Researcher: The target is endoribonuclease L-PSP from Actinomycetes. The site is a largely helical surface with adjoining loops, and the binder is an antibody Fv.

Target sequence: MEERIGYSRAVRVDSTLYVSGTATVDTDGKVVGQDTYEQAQYAFEKVDAVLGQAGYTRADAVMVRIYLADGADFEQAMQAYSEAYGAAKPAISVLNVLPFGLPGMLLEVELTAVRDDRGAERA

Starting design: VH: QVQLVQSGAEVKKPGASVKVSCKAFGYTFTLHFMHWVRQAPGQGLEWVGWIMNSEGLTNYAQKFQGRVTMTRDTSISTAYMELSRLRSDDTAVYYCARRGGRQPALEIWGQGTMVTVSS VL: DIQMTQSPSSVSASVGDRVTIACRASESIRSYLNWYQQRPGKAPQLLIYAASNLQSGVPSRFSGSGSGTDFTLTINSLQPEDFATYYCQQTSSYPFTFGGGTKLEIK

Structure prediction before any mutation:
Amino acid sequence: MEERIGYSRAVRVDSTLYVSGTATVDTDGKVVGQDTYEQAQYAFEKVDAVLGQAGYTRADAVMVRIYLADGADFEQAMQAYSEAYGAAKPAISVLNVLPFGLPGMLLEVELTAVRDDRGAERA
Amino acid sequence: QVQLVQSGAEVKKPGASVKVSCKAFGYTFTLHFMHWVRQAPGQGLEWVGWIMNSEGLTNYAQKFQGRVTMTRDTSISTAYMELSRLRSDDTAVYYCARRGGRQPALEIWGQGTMVTVSS
Amino acid sequence: DIQMTQSPSSVSASVGDRVTIACRASESIRSYLNWYQQRPGKAPQLLIYAASNLQSGVPSRFSGSGSGTDFTLTINSLQPEDFATYYCQQTSSYPFTFGGGTKLEIK
């Protein structure tokens, strides 16, 4: 996918890491997770691996955007989010979007991380 | 019941390699990371690295970079850690541990595999 | 690497005592700290995650507190089965480092 349409999984600029929208789709192109909670959990695990590959952790997250398709369960998504990022307390946006192009796909996650902000103020 | 079962003890000479296996039971292997942690006799715990079981992505502590290789076989729910160019100070119990899908904590541990490196 | 310093290295206490174990990080790890218990001859077991959250199945006499660089594990009303070595671990930055351990001995 990345080489076919020309995008990176993540891009680092100085200390900031931009993680591309991360879908709940496995390497075979199939949706992973039967409900919103499971799909969110898998998406956060995928993001965590991308962070780790770049030398970042969830602690470095400063902004998380969650895109919910029609039929997604907001409370389930927030439960998975809180378990994954409740300690980091990044900025968050949760937006309702039109359906993704893959049947059954309920959400996608985008994330920005910064390492030199470890002492960053949390309001 | 959720369980991690590791391969048996190994005795190796300096310069050899060892490959430890860790078979998972009772959960969906591909939804989790597998971590490896070692403990030299009478010493504390030392993180070696992790593998993301679904995609095979890895992250190793710098100390082990170039000597450790983590792999998995999803068809038998088994993770592997191989350590090459063994030295006597690699003598340790090697644990696999499952990271929770919800939190960055090691919830389930294997029984450990003793690797002894001696001339 | 973030260094994790535990104190004391060992402690002796009686059943029923309150025991406090300290863990200090060389730089802020916010609340990305876990506590493990390791009984002799056994694998470690998770007690506390994210500084203060009790893992399922862990007795309520265990508690964790702290943020930033200074953390404590407290055992209220020590029981005979609490004889073990306790380790803290940070997950804020790679590599995920452990403290040197605190051996708790029951008098």

Modeller: All structures here are computed, and each change in binding is a prediction rather than a measurement. Residues are numbered sequentially along each chain, and the binder's are marked VH or VL.

Researcher: The first candidate changes VH Trp50 to Tyr. This CDR-H2 tryptophan rests against target Ala49 and Gly52. What happens?

Modeller: The predicted effect is strongly negative, and the Fv has no reliable placement. Alanine and glycine leave a flat patch of helix, which the broad indole probably covers better than a single ring.

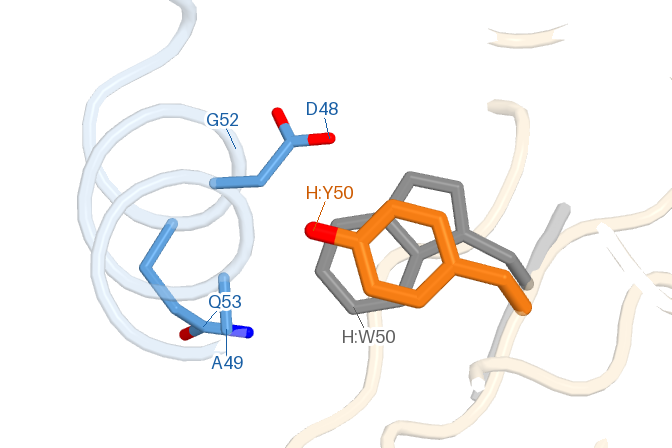
VH Trp50 to Tyr, with the old side chain gray, the new one orange, and target Asp48, Ala49, Gly52 and Gln53 blue. In every panel, a dashed line is a polar contact in that particular model; the discussion ignores those that don't recur across predictions.

Researcher: What about VL Thr91 to Ser, in CDR-L3? The threonine only grazes target Thr57.

Modeller: It is predicted to be damaging, and the binding geometry becomes uncertain. So faint a contact does not explain this, though the lost methyl might support the loop.

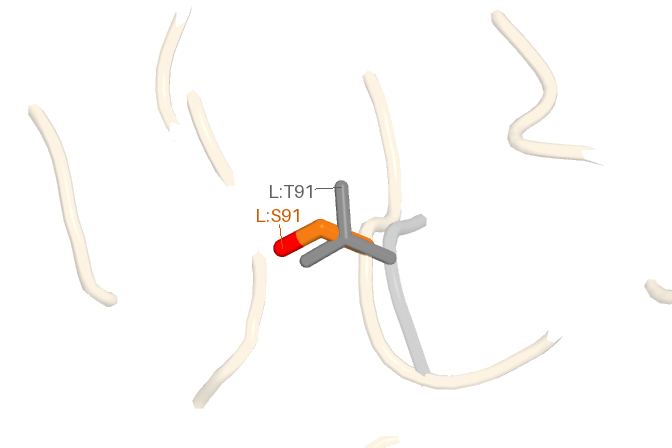
VL Thr91 to Ser, with no target residue near enough to draw.

Researcher: Next come VL Tyr32 to Glu and VL Ser93 to Asp. The tyrosine covers target Ala59, Ala87 and Ala88 and hydrogen-bonds to the Ala88 backbone. The serine hydrogen-bonds to target Arg118.

Modeller: Together they are predicted to be severely damaging, with no dependable bound structure. A carboxylate seems a poor substitute for a ring among alanines, but either mutation could be responsible.

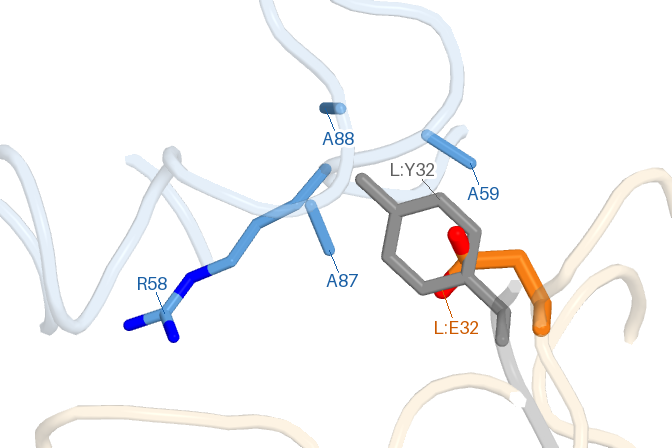
VL Tyr32 to Glu beside target Arg58, Ala59, Ala87 and Ala88.

Researcher: Suppose VL Tyr32 goes to Ile over those alanines, along with VL Tyr94 to Phe. The latter tyrosine lies against target Gly52 and Thr57.

Modeller: The predicted effect is large and negative, and the new contacts cannot be trusted. Isoleucine is hydrophobic but lacks the ring, and both positions lose a hydroxyl. This pair cannot separate those losses.

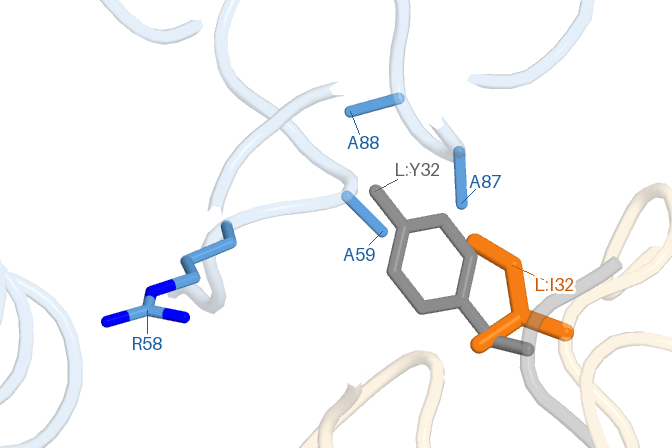
VL Tyr32 to Ile near target Arg58, Ala59, Ala87 and Ala88.

Researcher: And VL Ser31 to Phe with VL Phe96 to Tyr? The serine brushes target Ala87, while the phenylalanine sits against target Thr57.

Modeller: This candidate is predicted to be highly damaging and finds no convincing position on the target. Both side chains grow, so crowding at either place is plausible.

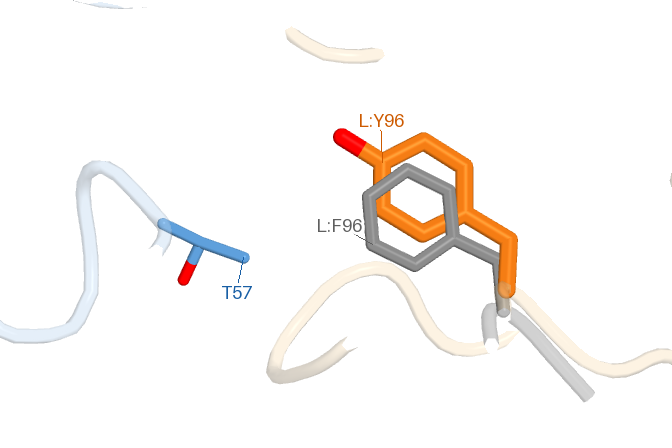
VL Phe96 to Tyr next to target Thr57.

Researcher: What does VL Tyr94 to Phe do alone, at its contact with target Gly52 and Thr57?

Modeller: Its predicted effect is strongly negative, so the starting design remains the baseline. Removing just the hydroxyl makes the complex uncertain. No hydrogen bond to the target accounts for that, though the group might help organize the Fv. It also means the earlier pairing says little about isoleucine at VL position 32.

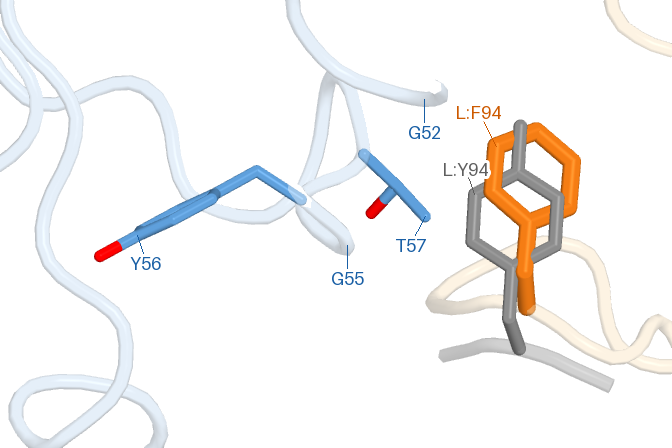
VL Tyr94 to Phe, laid onto the baseline's pose, with target Gly52, Gly55, Tyr56 and Thr57.

Researcher: In CDR-H3, consider VH Gly101 to Leu. The glycine makes only glancing contact with target Gln41, Glu45 and Arg58.

Modeller: The predicted effect is strongly positive, and this becomes the baseline. Leucine settles against target Gln41 and Glu45, while VL Glu27 gains contact with target Arg118. The leucine probably fills space that glycine leaves empty, since even polar residues offer carbon-rich stems to lean on.

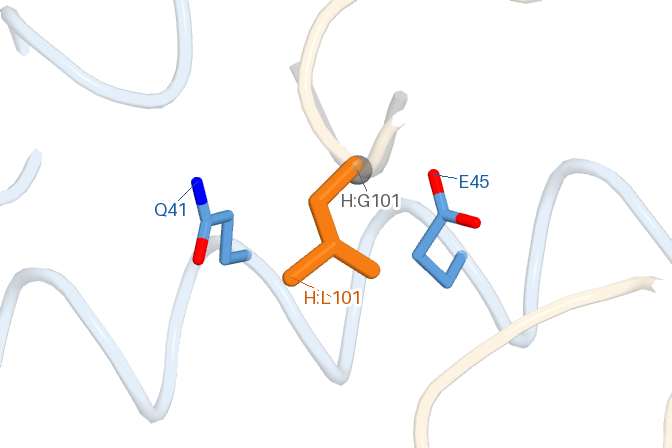
VH Gly101 to Leu with target Gln41 and Glu45.

Researcher: How about VH Arg99 to His? The arginine forms salt bridges with target Glu45 and Asp48, but sits near the like charge of target Arg58.

Modeller: That mutation is predicted to be damaging. Histidine hydrogen-bonds to target Glu45, without the salt bridges. VH Phe33 gains contact with target Asp48, and VL Glu27 loses target Arg118. A shorter, mostly neutral side chain likely serves the acidic pair less well.

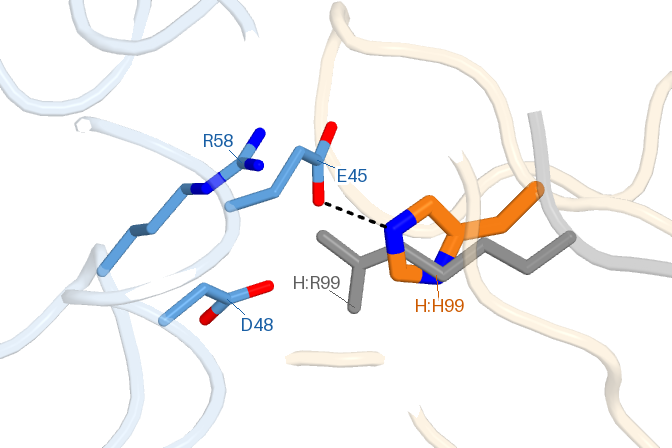
VH Arg99 to His among target Glu45, Asp48 and Arg58.

Researcher: Next is VH Leu31 to Lys, in CDR-H1. In the current baseline, the leucine just skims target Val32.

Modeller: It is predicted to be advantageous and joins VH Leu101 in the baseline. Lysine makes no persistent target contact, and VL Glu27 loses its contact with target Arg118, so the contacts do not explain the gain. An exposed position may simply suit a charged residue.

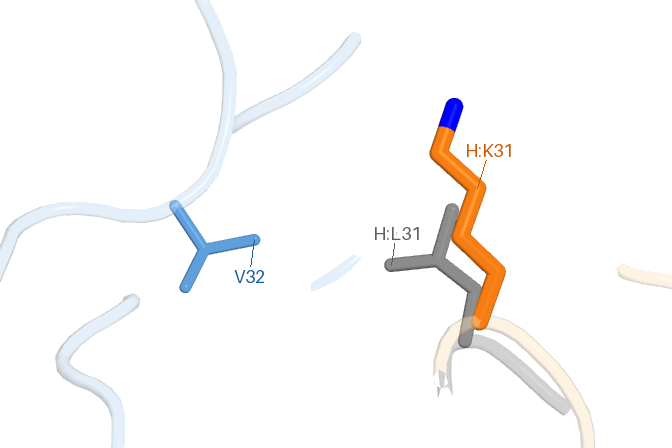
VH Leu31 to Lys near target Val32.

Researcher: What of VL Arg30 to Tyr with VL Tyr32 to Asn? The arginine touches target Ala59 and hydrogen-bonds to the Ala59 and Ala88 backbones, close to positively charged target Arg122. The tyrosine covers the alanine patch.

Modeller: The pair has a large negative predicted effect, with no well-defined complex. Disrupting CDR-L1's backbone hydrogen bonds and aromatic cover is a likely cause, though each mutation's share is unknown.

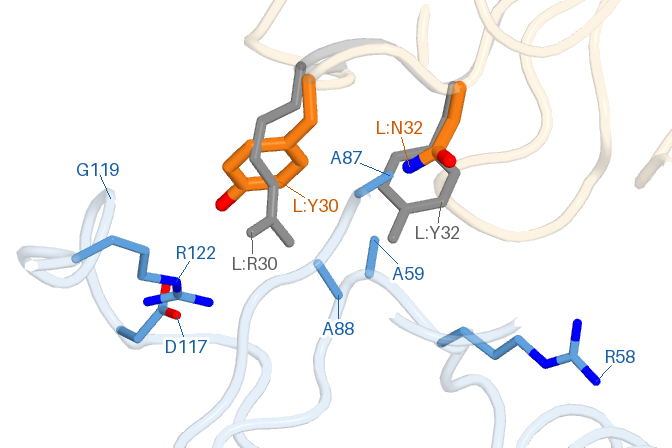
VL Arg30 to Tyr and VL Tyr32 to Asn, laid onto the baseline's pose, with target residues including Ala59, Ala87, Ala88 and Arg122.

Researcher: Now VL Tyr32 to Asn, at the same patch, comes with VH Phe33 to Tyr. The phenylalanine leans on target Glu45 and Ala49.

Modeller: This is predicted to be very damaging. VH Tyr33 still touches target Ala49 and hydrogen-bonds to the Glu45 and Ala49 backbones, and VL Tyr94 gains target Gly55. However, VL Asn32 scarcely reaches target Ala59. Uncovering the alanines may outweigh the new bonds, although neither mutation is isolated.

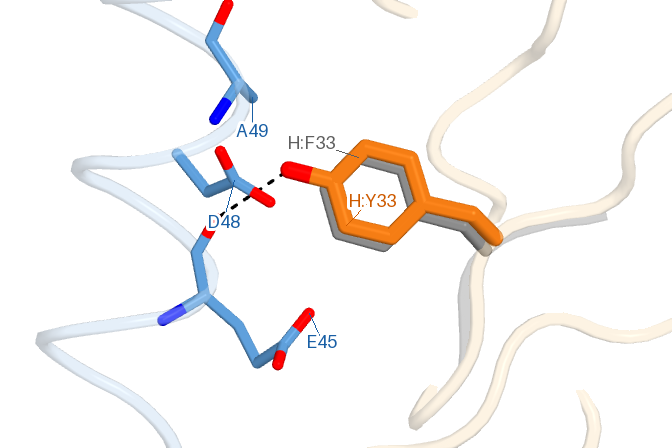
VH Phe33 to Tyr beside target Glu45, Asp48 and Ala49.

Researcher: What if VH Arg99 goes to Asp, reversing the charge that pairs with target Glu45 and Asp48 near Arg58?

Modeller: The predicted effect is sharply negative. Aspartate holds no lasting target contact, and VH Gln103 loses its hydrogen bond to the target Glu83 backbone, though VL Tyr94 gains target Gly55. Taken with histidine, this suggests that complementing the acids matters more than avoiding the nearby positive charge.

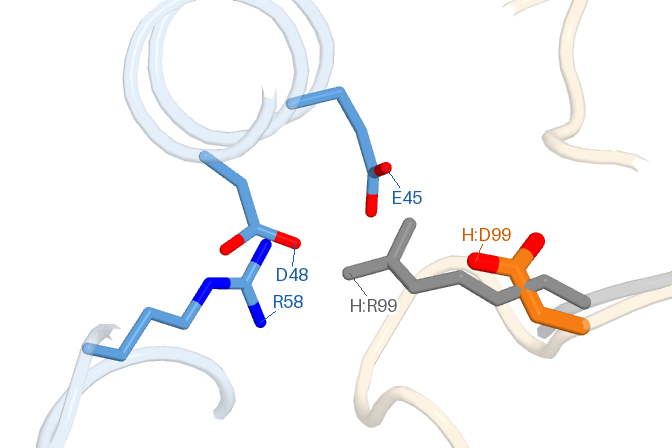
VH Arg99 to Asp with target Glu45, Asp48 and Arg58.

Researcher: Take VH Ser54 to Asp with VL Phe96 to Leu. In this baseline they lightly touch target Tyr42 and Thr57, respectively.

Modeller: The combination is predicted to be damaging. Aspartate hydrogen-bonds to target Tyr42, while leucine has no stable target contact. VH Glu55 switches its salt bridge from target Lys46 to Arg9, and VH Phe33 gains target Asp48. The lost ring may support neighbouring loops, but the cause is unresolved.

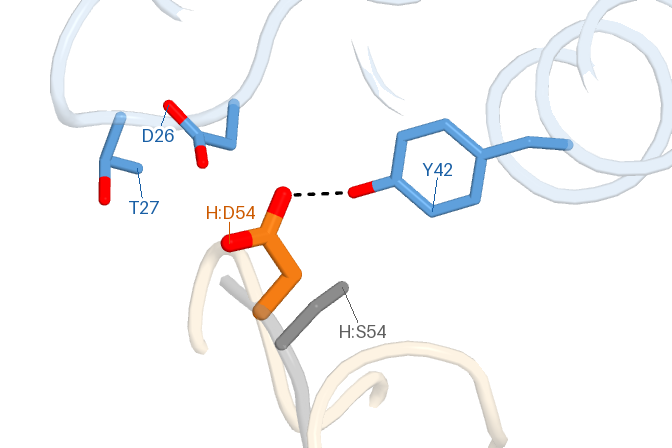
VH Ser54 to Asp near target Asp26, Thr27 and Tyr42.

Researcher: And VL Ser31 to Ala, where serine brushes target Ala87?

Modeller: It is predicted to be tolerated, with essentially no change, so the baseline keeps serine. Alanine makes no consistent target contact, and the hydroxyl appears to contribute little.

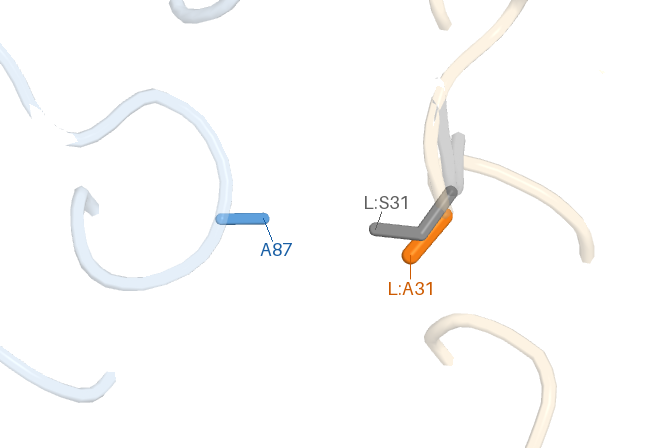
VL Ser31 to Ala beside target Ala87.

Researcher: How does VH Leu57 to Ser fare? The leucine lies along target Gln53.

Modeller: The predicted effect is about neutral, and leucine stays. Serine only skirts target Ala49 and Gln53, which suggests that bulk here is dispensable.

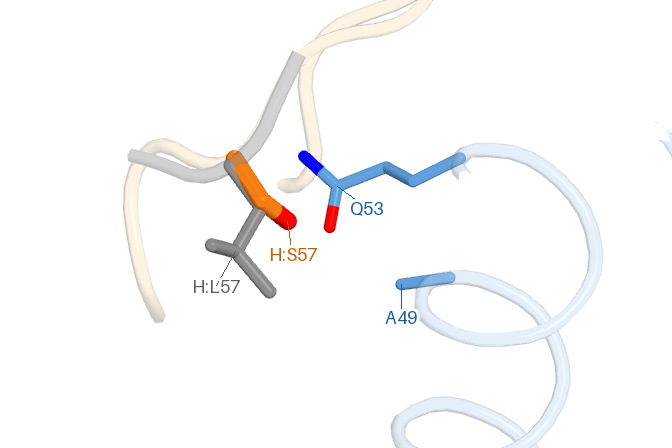
VH Leu57 to Ser with target Ala49 and Gln53.

Researcher: Another candidate combines VH Met52 to Phe and VH Arg102 to Leu. The methionine touches target Lys46. The arginine lies against target Glu83 and forms a salt bridge with it, while its backbone hydrogen-bonds to target Arg58.

Modeller: The predicted effect is positive, and both enter the baseline. VH Phe52 spreads over target Glu45, Lys46 and Ala49. VH Leu102 nestles among target Gln41, Phe44, Ala80, Glu83 and Ala84, with backbone hydrogen bonds to Glu45 and Arg58.

Elsewhere, VH Phe33 gains target Asp48, VH Leu57 gains target Ala49, and VH Glu55 trades target Lys46 for Arg9. VH Thr58 loses its backbone hydrogen bond to target Gln53. Broader nonpolar contact plausibly more than repays the lost Glu83 salt bridge, but neither mutation can take the credit alone.

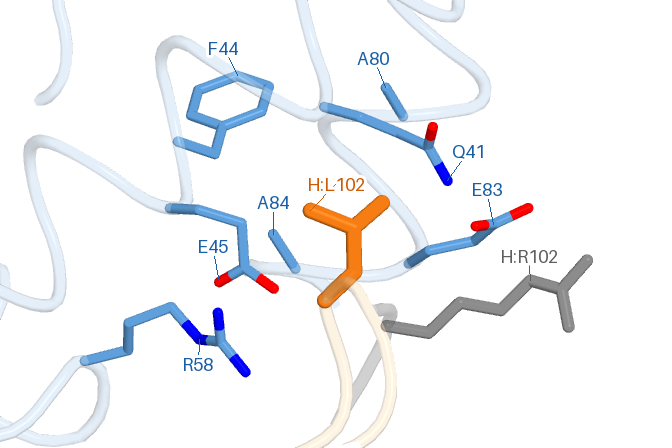
VH Arg102 to Leu among target Gln41, Phe44, Glu45, Arg58, Ala80, Glu83 and Ala84.

Researcher: What about VL Ser92 to Arg? The serine's backbone hydrogen-bonds to target Thr57.

Modeller: Arginine is predicted to be tolerated, with no clear gain, and is not carried forward. It keeps that bond, touches target Ala59 and forms a salt bridge with target Asp60. VH Glu55 gains target Lys46, VH Leu102 exchanges packing against target Phe44 for Glu45, and VH Gln103 loses its bond to target Glu83. The gains and losses may cancel.

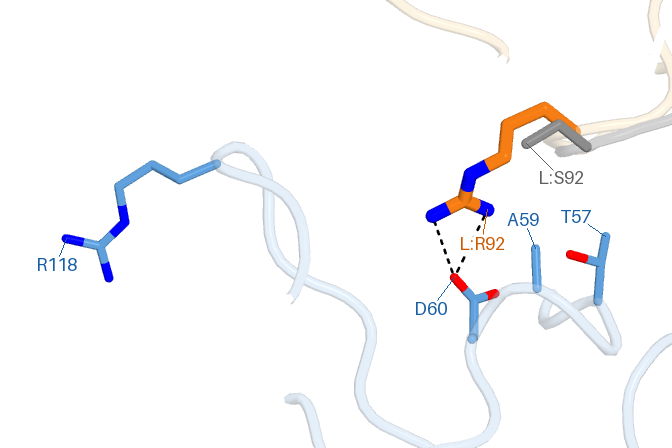
VL Ser92 to Arg near target Thr57, Ala59, Asp60 and Arg118.

Researcher: Which design comes out best overall?

Modeller: The one carrying VH Leu31 to Lys, Met52 to Phe, Gly101 to Leu and Arg102 to Leu, with VL unchanged. Its predicted binding is far better than the starting design's, and its interface is modelled with confidence.

Final design: VH: QVQLVQSGAEVKKPGASVKVSCKAFGYTFTKHFMHWVRQAPGQGLEWVGWIFNSEGLTNYAQKFQGRVTMTRDTSISTAYMELSRLRSDDTAVYYCARRGLLQPALEIWGQGTMVTVSS VL: DIQMTQSPSSVSASVGDRVTIACRASESIRSYLNWYQQRPGKAPQLLIYAASNLQSGVPSRFSGSGSGTDFTLTINSLQPEDFATYYCQQTSSYPFTFGGGTKLEIK

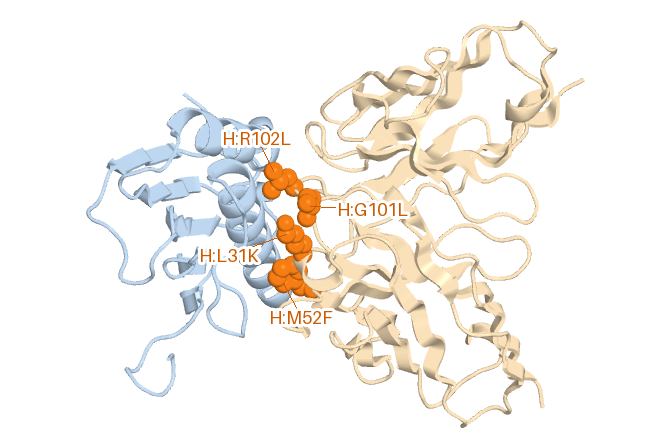
The whole final complex, with the target pale blue, the binder pale orange and side chains that differ from the start as orange spheres.

Researcher: So what does this target want from a binder?

Modeller: In CDR-H3, the predictions favor a long positive side chain, VH Arg99, facing target Glu45 and Asp48, and a hydrophobic one, VH Leu101, against target Gln41 and Glu45. They favor the broad ring of VH Trp50 over target Ala49 and Gly52, and nonpolar VH Phe52 and Leu102 as a pair. At the edge, lysine is preferred to leucine at VH position 31.

They also favor VL Tyr94, hydroxyl included, by the target's Gly55 to Thr57 loop. VL Arg30 and Tyr32 seem worth keeping for hydrogen bonds and aromatic cover at the alanine patch, though that evidence comes from paired mutations. VL Ser31, VL Ser92 and VH Leu57 each allow some variation.

The predictions argue against weakening or reversing the charge at VH Arg99, shrinking VH Trp50, or assuming that a conservative mutation such as VL Thr91 to Ser is harmless. An added hydrogen bond or salt bridge does not by itself ensure better predicted binding.